User: The target is an rRNA methyltransferase from Acidobacteriota.

Target sequence: MLPVHVVLHQVRSLYNVGSFFRTADGAGVAQVVLSGITARPPRKEIAKTALGAEDSVPWVGVDDLPAWMDTFAGSGGQLAAIETTPAAIDLYDWTPTWPVAVLFGHEVEGLPGDLLARCHVHVRVPMLGTKGSLNVATAGGVVLYELLRKHRHR

Starting minibinder: MNDIQTAKLFEFLFGYRIEQAIEYIEKGDVEGLRDVSEKMKRASEVFDKFLEKAIERLRERRRR

Predicted structure:
Amino acid sequence: MLPVHVVLHQVRSLYNVGSFFRTADGAGVAQVVLSGITARPPRKEIAKTALGAEDSVPWVGVDDLPAWMDTFAGSGGQLAAIETTPAAIDLYDWTPTWPVAVLFGHEVEGLPGDLLARCHVHVRVPMLGTKGSLNVATAGGVVLYELLRKHRHR
Amino acid sequence: MNDIQTAKLFEFLFGYRIEQAIEYIEKGDVEGLRDVSEKMKRASEVFDKFLEKAIERLRERRRR
Repeated sequence: MLPVHVVLHQVRSLYNVGSFFRTADGAGVAQVVLSGITARPPRKEIAKTALGAEDSVPWVGVDDLPAWMDTFAGSGGQLAAIETTPAAIDLYDWTPTWPVAVLFGHEVEGLPGDLLARCHVHVRVPMLGTKGSLNVATAGGVVLYELLRKHRHR
Repeated sequence: MNDIQTAKLFEFLFGYRIEQAIEYIEKGDVEGLRDVSEKMKRASEVFDKFLEKAIERLRERRRR
């Protein structure tokens, strides 16, 4: 089991949510946390990309994400925002502490500033081409499998 | 997130620290085991505060 919680805050696309479930299943993450407008299973659109992973990966719906974050951090967990803020460090330079929660936000707007301020670290997926970001579920795949690699070599 | 879900989050957090402790005992890693002990103490203090609030929420339901 990978000691990672994946937080999906305000993720609009149900197909992205399903893709996150499939990636989370593959990486063995501890839980998917669904916050805000992020759709919760069961939904046909989630199932289409999750392909049953929504039934095997533990998940919880959270109405008060700041309270959840305070509990996780207060109990010794690291909070990492996946964002391109000026303070963000490169994913490949990041040494997480465990357990870790990684937060992904709205496909267009990202994570709101108040949630970013609560995170211990901001982590970017490096972008070397003309685009400034990846699709959020694609970024999820990159981040979660890098965390799997990092955890194996801890 | 309701009180049961919050308690389940603590179950995960405590379980992870116990797994770390077992690993450190097997390796003979004294510094690692001290670190886990301190993190468990901190997590236990946070959990106790949560339980105090949960008790008060249950008492408020009974008054209604």

All structures and binding effects here are computed predictions, with no experimental measurements behind them.

After L13F, does the binder bind the target more or less avidly?

Expert: More avidly, the predictions suggest. L13, in the binder's first helix, lies against the target's F72 and S75. Phenylalanine keeps both and reaches G77 and P99 in the neighbouring loops, while binder L9 gains the target's H5 and F72. The larger, flat ring probably fills this space more completely. L13F becomes the running best.

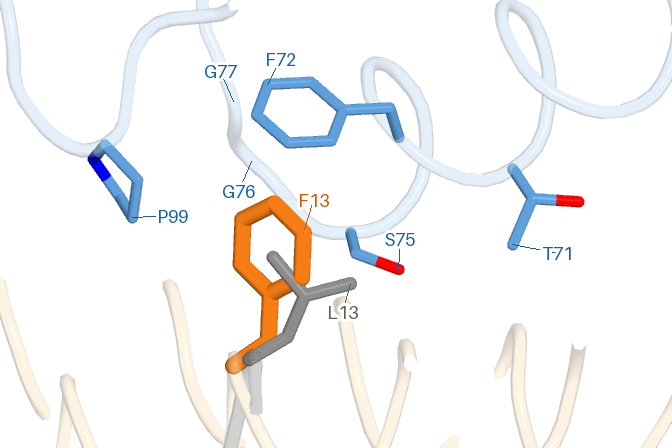
L13F near the target's F72, S75, G77 and P99, with the old side chain in gray, the new one in orange and target residues in blue. The close-ups each come from a single predicted structure, whose polar contacts are dashed; the text follows the consensus of the predictions, so the two can differ.

User: Tell me whether L9D affects how the binder binds the target.

Expert: It seems to: predicted binding weakens sharply. L9, a helical turn before F13, nestles among the target's H5, W68, T71 and F72. With aspartate, the binder has no reliable placement. A short, charged side chain is probably a poor substitute against this largely aromatic patch, so L9 stays.

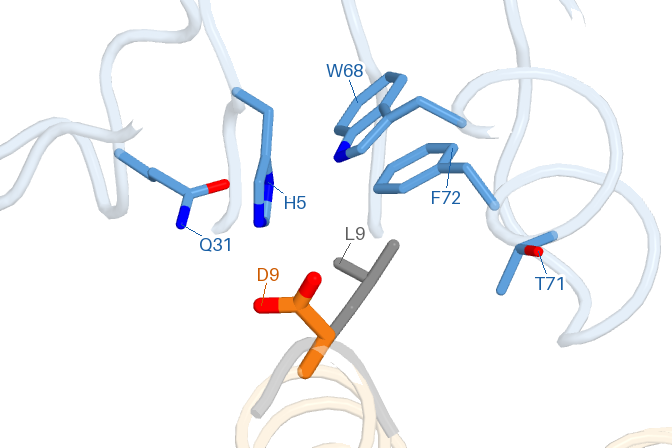
L9D with the target's H5, W68, T71 and F72.

User: Characterise the effect of F13Y with Y16F on binding.

Expert: Favourable: modelled binding improves. Y13 keeps the target's S75 and P99 but exchanges F72 and G77 for G76. F16 meets the same P3, W98 and P99 as the tyrosine did, so those contacts apparently need no hydroxyl. Binder F10 also shifts from the target's T71 to S75. Neither mutation can be credited alone, and both enter the running best.

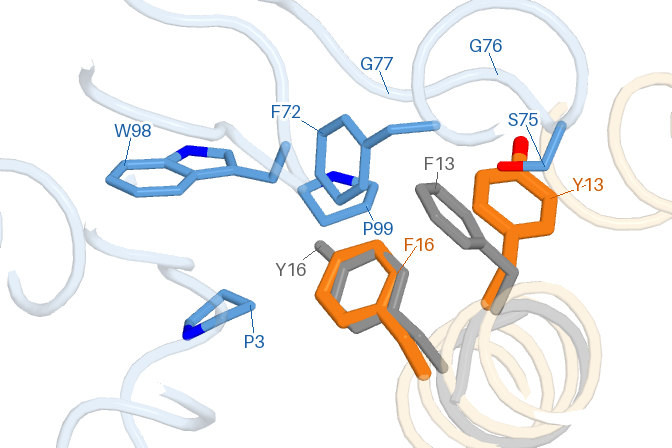
F13Y and Y16F among the target's P3, F72, S75, G76, W98 and P99.

User: After L9I and Y13W, is binding more or less avid?

Expert: Much less avid, by prediction. L9 loses its seat against the target's W68, T71 and F72, and Y13 its own against S75, G76 and P99, as the complex no longer takes a dependable shape. Isoleucine branches closer to the backbone and tryptophan is bulkier, so either might fit badly. The pair is dropped.

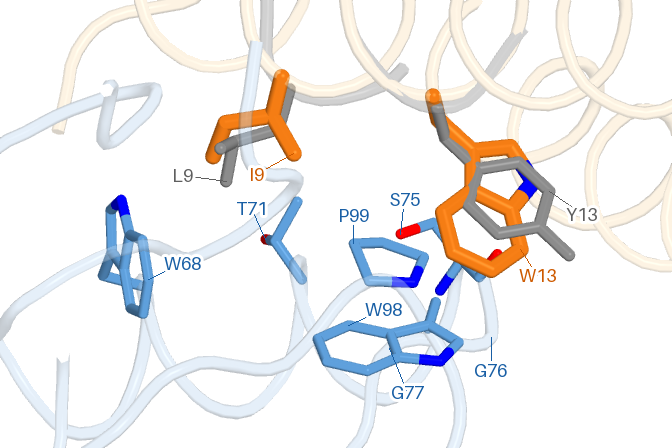
L9I and Y13W beside the target's W68, T71, S75, G76 and P99.

User: Tell me whether L9W with Y13S affects binding.

Expert: It appears to: computed binding falls steeply. The same leucine and tyrosine contacts are at stake, and again no trustworthy arrangement emerges. Tryptophan may crowd the target's W68 and F72, while serine may leave a gap beside P99, but this step cannot separate the two. The running best stands.

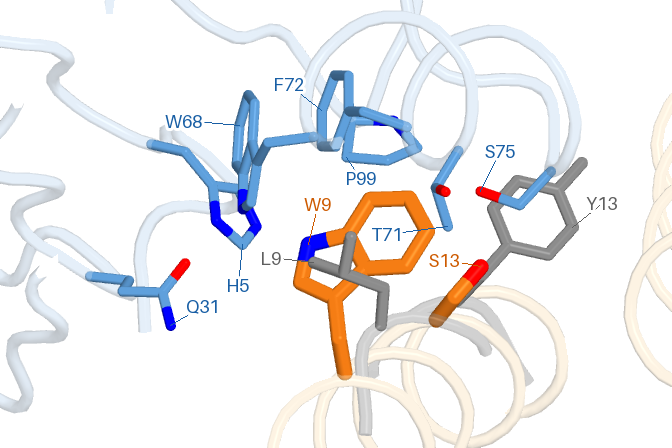
L9W and Y13S with the target's W68, T71, F72, S75 and P99.

User: Characterise the effect of T6Y.

Expert: Unfavourable: binding is predicted to suffer. T6, early in the first helix, touches the target's T71. Tyrosine adds A67 and W68, and the binder's M1 moves from the target's T71 toward V60 and V62. The broader contact does not explain the loss, which shows that touching more of the target is no guarantee. T6 is kept.

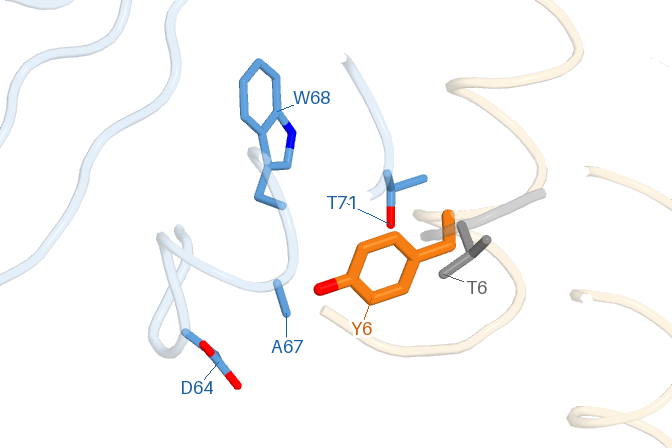
T6Y next to the target's A67, W68 and T71.

User: After Y13W alone, does the binder bind more or less avidly?

Expert: Far less avidly, the prediction says. Tyrosine fits against the target's S75, G76 and P99, whereas tryptophan leaves the binding geometry uncertain. Its fused rings are probably too large or wrongly shaped for this space. That could account for the earlier result with L9I, leaving isoleucine's own effect unknown. Y13 remains.

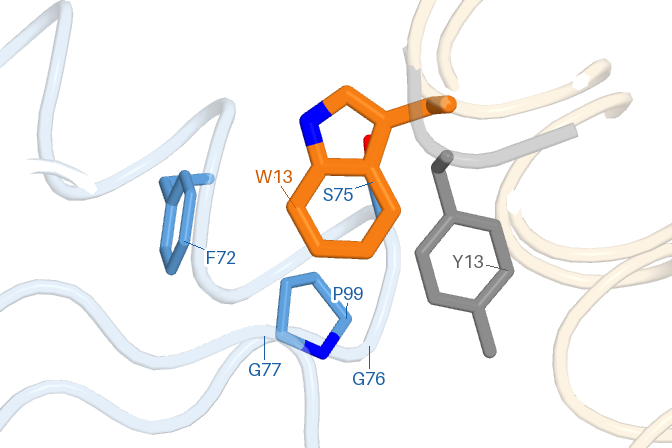
Y13W by the target's S75, G76 and P99.

User: Tell me whether F10Q with Y13Q changes binding.

Expert: It seems to: modelled binding is much weaker. Position 10 switches from the target's S75 to T71, and Q13 retains S75 but loses G76 and P99. Binder R17 gains a hydrogen bond to the target's G76 backbone, evidently too little compensation. Replacing rings with flexible polar chains probably sacrifices nonpolar burial, though each mutation's share is unknown. Neither is kept.

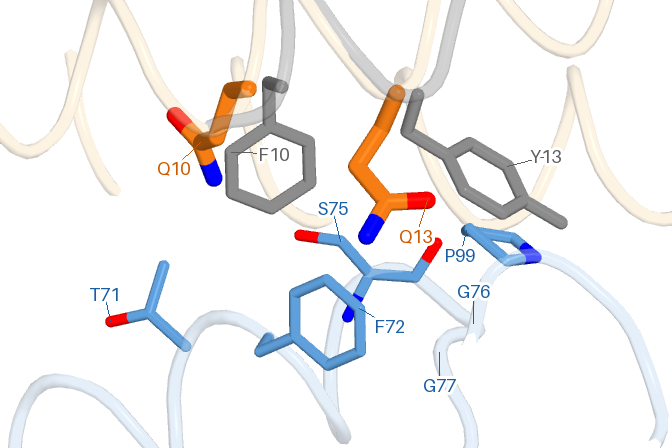
F10Q and Y13Q near the target's T71, S75, G76 and P99.

User: Characterise the effect of Y13F with R17Y.

Expert: Favourable: computed binding strengthens. F13 regains the target's F72 and G77 in place of G76, keeping S75 and P99. A turn further along, R17's hydrogen bond to the target's W98 backbone gives way to one from Y17 to the S75 backbone. Binder M1 picks up the target's V60 and V62, and binder F10 returns to T71. The two rings may suit this helix end and its adjoining loops, but the gain belongs to the pair, which joins the running best.

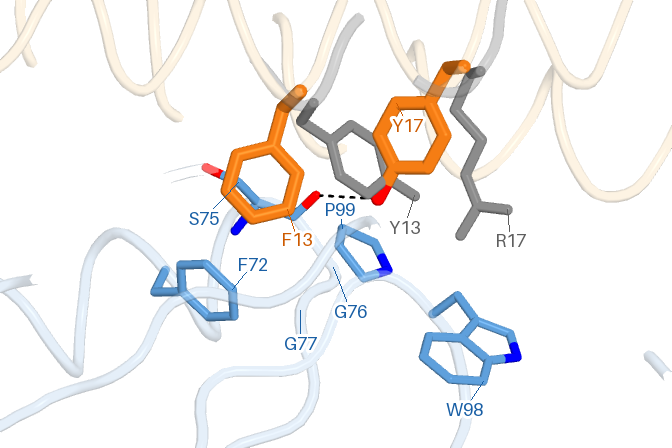
Y13F and R17Y with the target's F72, S75, G77, W98 and P99.

User: After F12Y, is binding more or less avid?

Expert: Apparently neither; predicted binding is about the same. F12, in the first helix, touches the target's M1, P3, H5, A30 and P99. Tyrosine loses M1 and P3. Elsewhere, binder Q5 gains a hydrogen bond to the target's G61 backbone, while the binder's own M1 leaves V60 and V62. These changes may roughly cancel, and F12 stays.

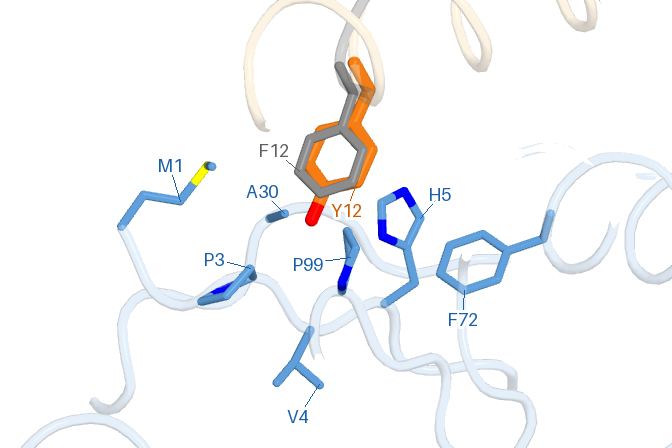
F12Y amid the target's M1, P3, H5, A30 and P99.

User: Tell me whether F10I with F12L affects binding.

Expert: It seems to: binding weakens in the prediction. I10 still meets the target's T71, but L12 gives up the ring's broad contact and only grazes H5 and Q31. Binder Q5 and M1 shift as in the previous step. The contacts point to the missing ring at position 12, although neither mutation is isolated. Both are set aside.

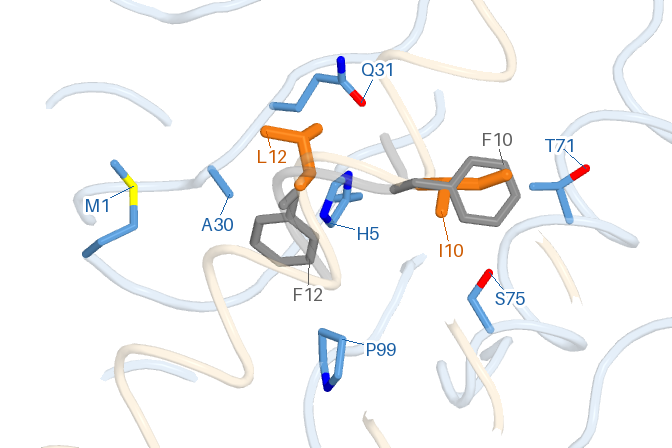
F10I and F12L near the target's H5, Q31, T71 and P99.

User: Characterise the effect of K8R.

Expert: Neutral: modelled binding is essentially unaltered. Neither lysine nor arginine makes lasting contact with the target from this first-helix position, and the positive charge is preserved. Binder M1 slips off the target's V60 with no evident cost. The running best keeps K8.

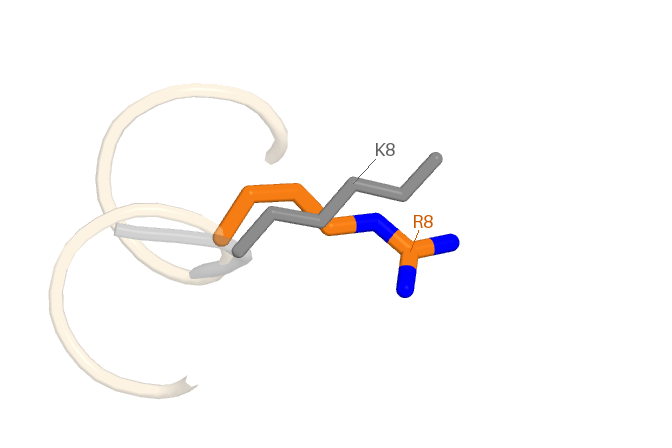
K8R, with no target residue close enough to be drawn.

User: After R42M, does the binder bind more or less avidly?

Expert: More avidly, according to the prediction. R42, in the second helix, only skims the target's G74, and methionine lightly brushes A73, G74 and G76. Binder Y17 now meets the target's P99, and binder K39 hydrogen-bonds to the W98 backbone, though binder L9 loses T71 and F72. With such faint direct contact, the benefit may come from the neighbours settling differently once the charge is gone. R42M is carried forward.

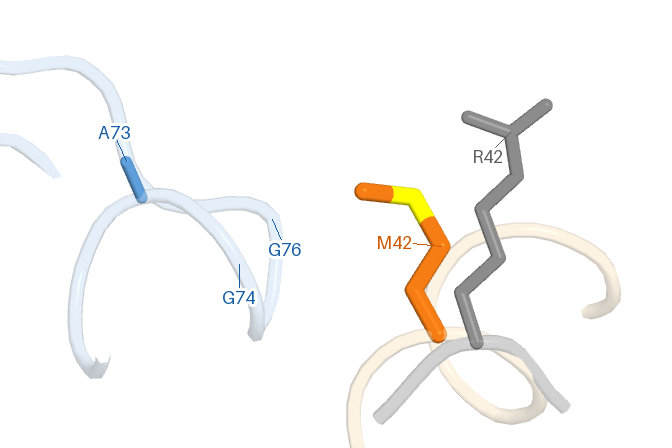
R42M opposite the target's A73, G74 and G76.

User: Tell me whether F12Y affects binding now that M42 is present.

Expert: It appears to: computed binding weakens. Tyrosine again keeps the target's H5, A30 and P99 while losing M1 and P3. This time binder Q5 gains no hydrogen bond, and binder Y17 loses the target's P99, although binder L9 recovers T71. The hydroxyl's cost seems to depend on what else adjusts, so F12 is retained.

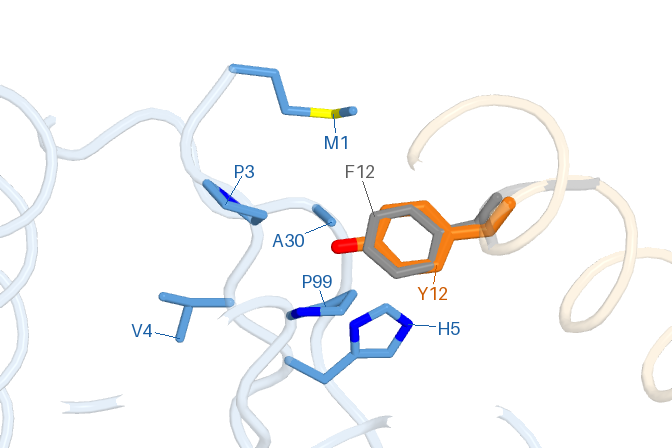
F12Y in the M42 design, with the target's M1, P3, H5, A30 and P99.

User: Characterise the effect of M1Q with F13Y.

Expert: Strongly unfavourable: predicted binding suffers badly. The binder's N-terminal M1 rests against the target's V60, V62 and W68, whereas glutamine finds no stable partner. Y13 keeps the target's F72 and S75 but loses G77 and P99, and binder L9 loses H5. Tyrosine at 13 appears in an earlier running best, so losing the nonpolar methionine may matter, but the surroundings differ and either mutation could contribute. Both are dropped.

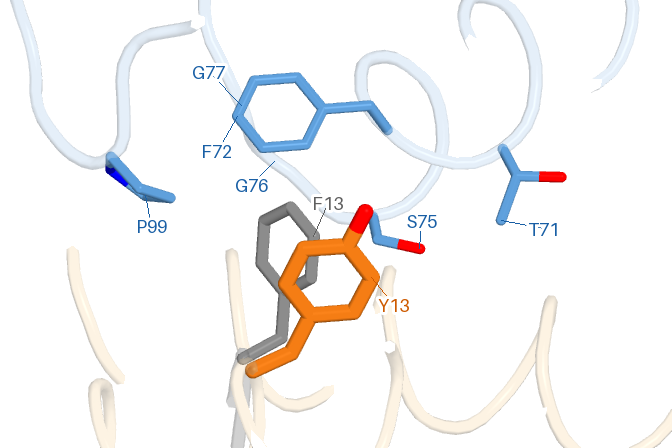
F13Y beside the target's F72, S75, G77 and P99.

User: After L9E, is binding more or less avid?

Expert: Less avid, the prediction indicates. L9 lies against the target's H5 and W68. Glutamate leaves H5 and both touches and hydrogen-bonds to Q31 and W68, while binder F13 loses the target's G77. Its extra length may let it reach polar partners that aspartate cannot, but those bonds probably fail to repay the cost of partly burying a charge. L9 stays.

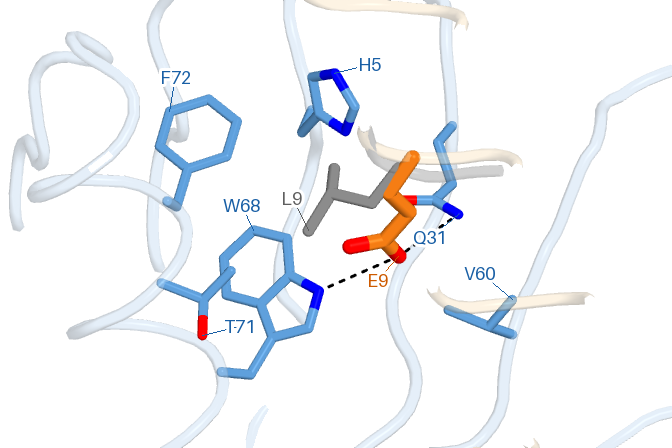
L9E with the target's H5, Q31 and W68.

User: Which design is best overall, and what does this target want from a binder?

Expert: The best carries L13F, Y16F, R17Y and R42M. It is predicted to bind far better than the starting design, with a confidently modelled interface.

Final sequence: MNDIQTAKLFEFFFGFYIEQAIEYIEKGDVEGLRDVSEKMKMASEVFDKFLEKAIERLRERRRR

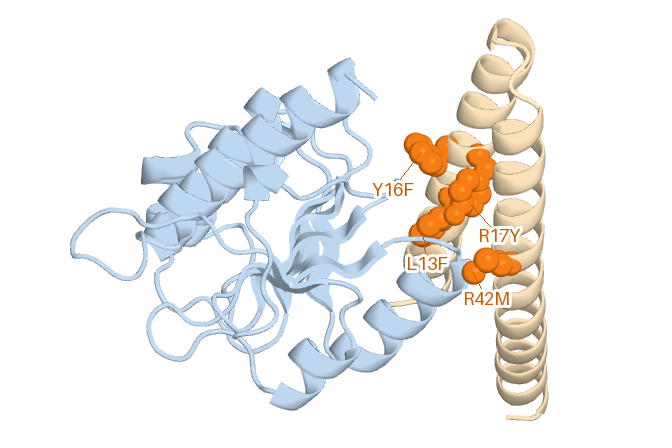
The whole final complex, with the target in pale blue, the binder in pale orange and the side chains that differ from the start as orange spheres.

The predictions favour a mostly nonpolar face along the binder's first helix. Leucine suits position 9, against the target's H5 and W68. Phenylalanine suits position 12, beside the target's M1, P3, H5, A30 and P99, and position 13, among F72, S75, G77 and P99. Binder F16 covers the target's P3, W98 and P99, and binder Y17 bonds to the S75 backbone, though both arrive in paired mutations.

Around this core, binder M1 meets the target's V60, V62 and W68, binder F10 meets T71, and binder E23 forms an untested salt bridge with R154. On the second helix, methionine is preferred to arginine at 42, K39 bonds to the target's W98 backbone, and A43 and V46 rest against the target's S75 and G74.

The predictions discourage acidic residues at 9, tryptophan at 13 and tyrosine at 6, while tyrosine at 12 is neutral at best. Paired mutations also caution against glutamine at 1 or 10, leucine at 12, and serine or glutamine at 13. Above all, the predictions favour nonpolar side chains that fit the available space, with single aromatic rings around the target's P99.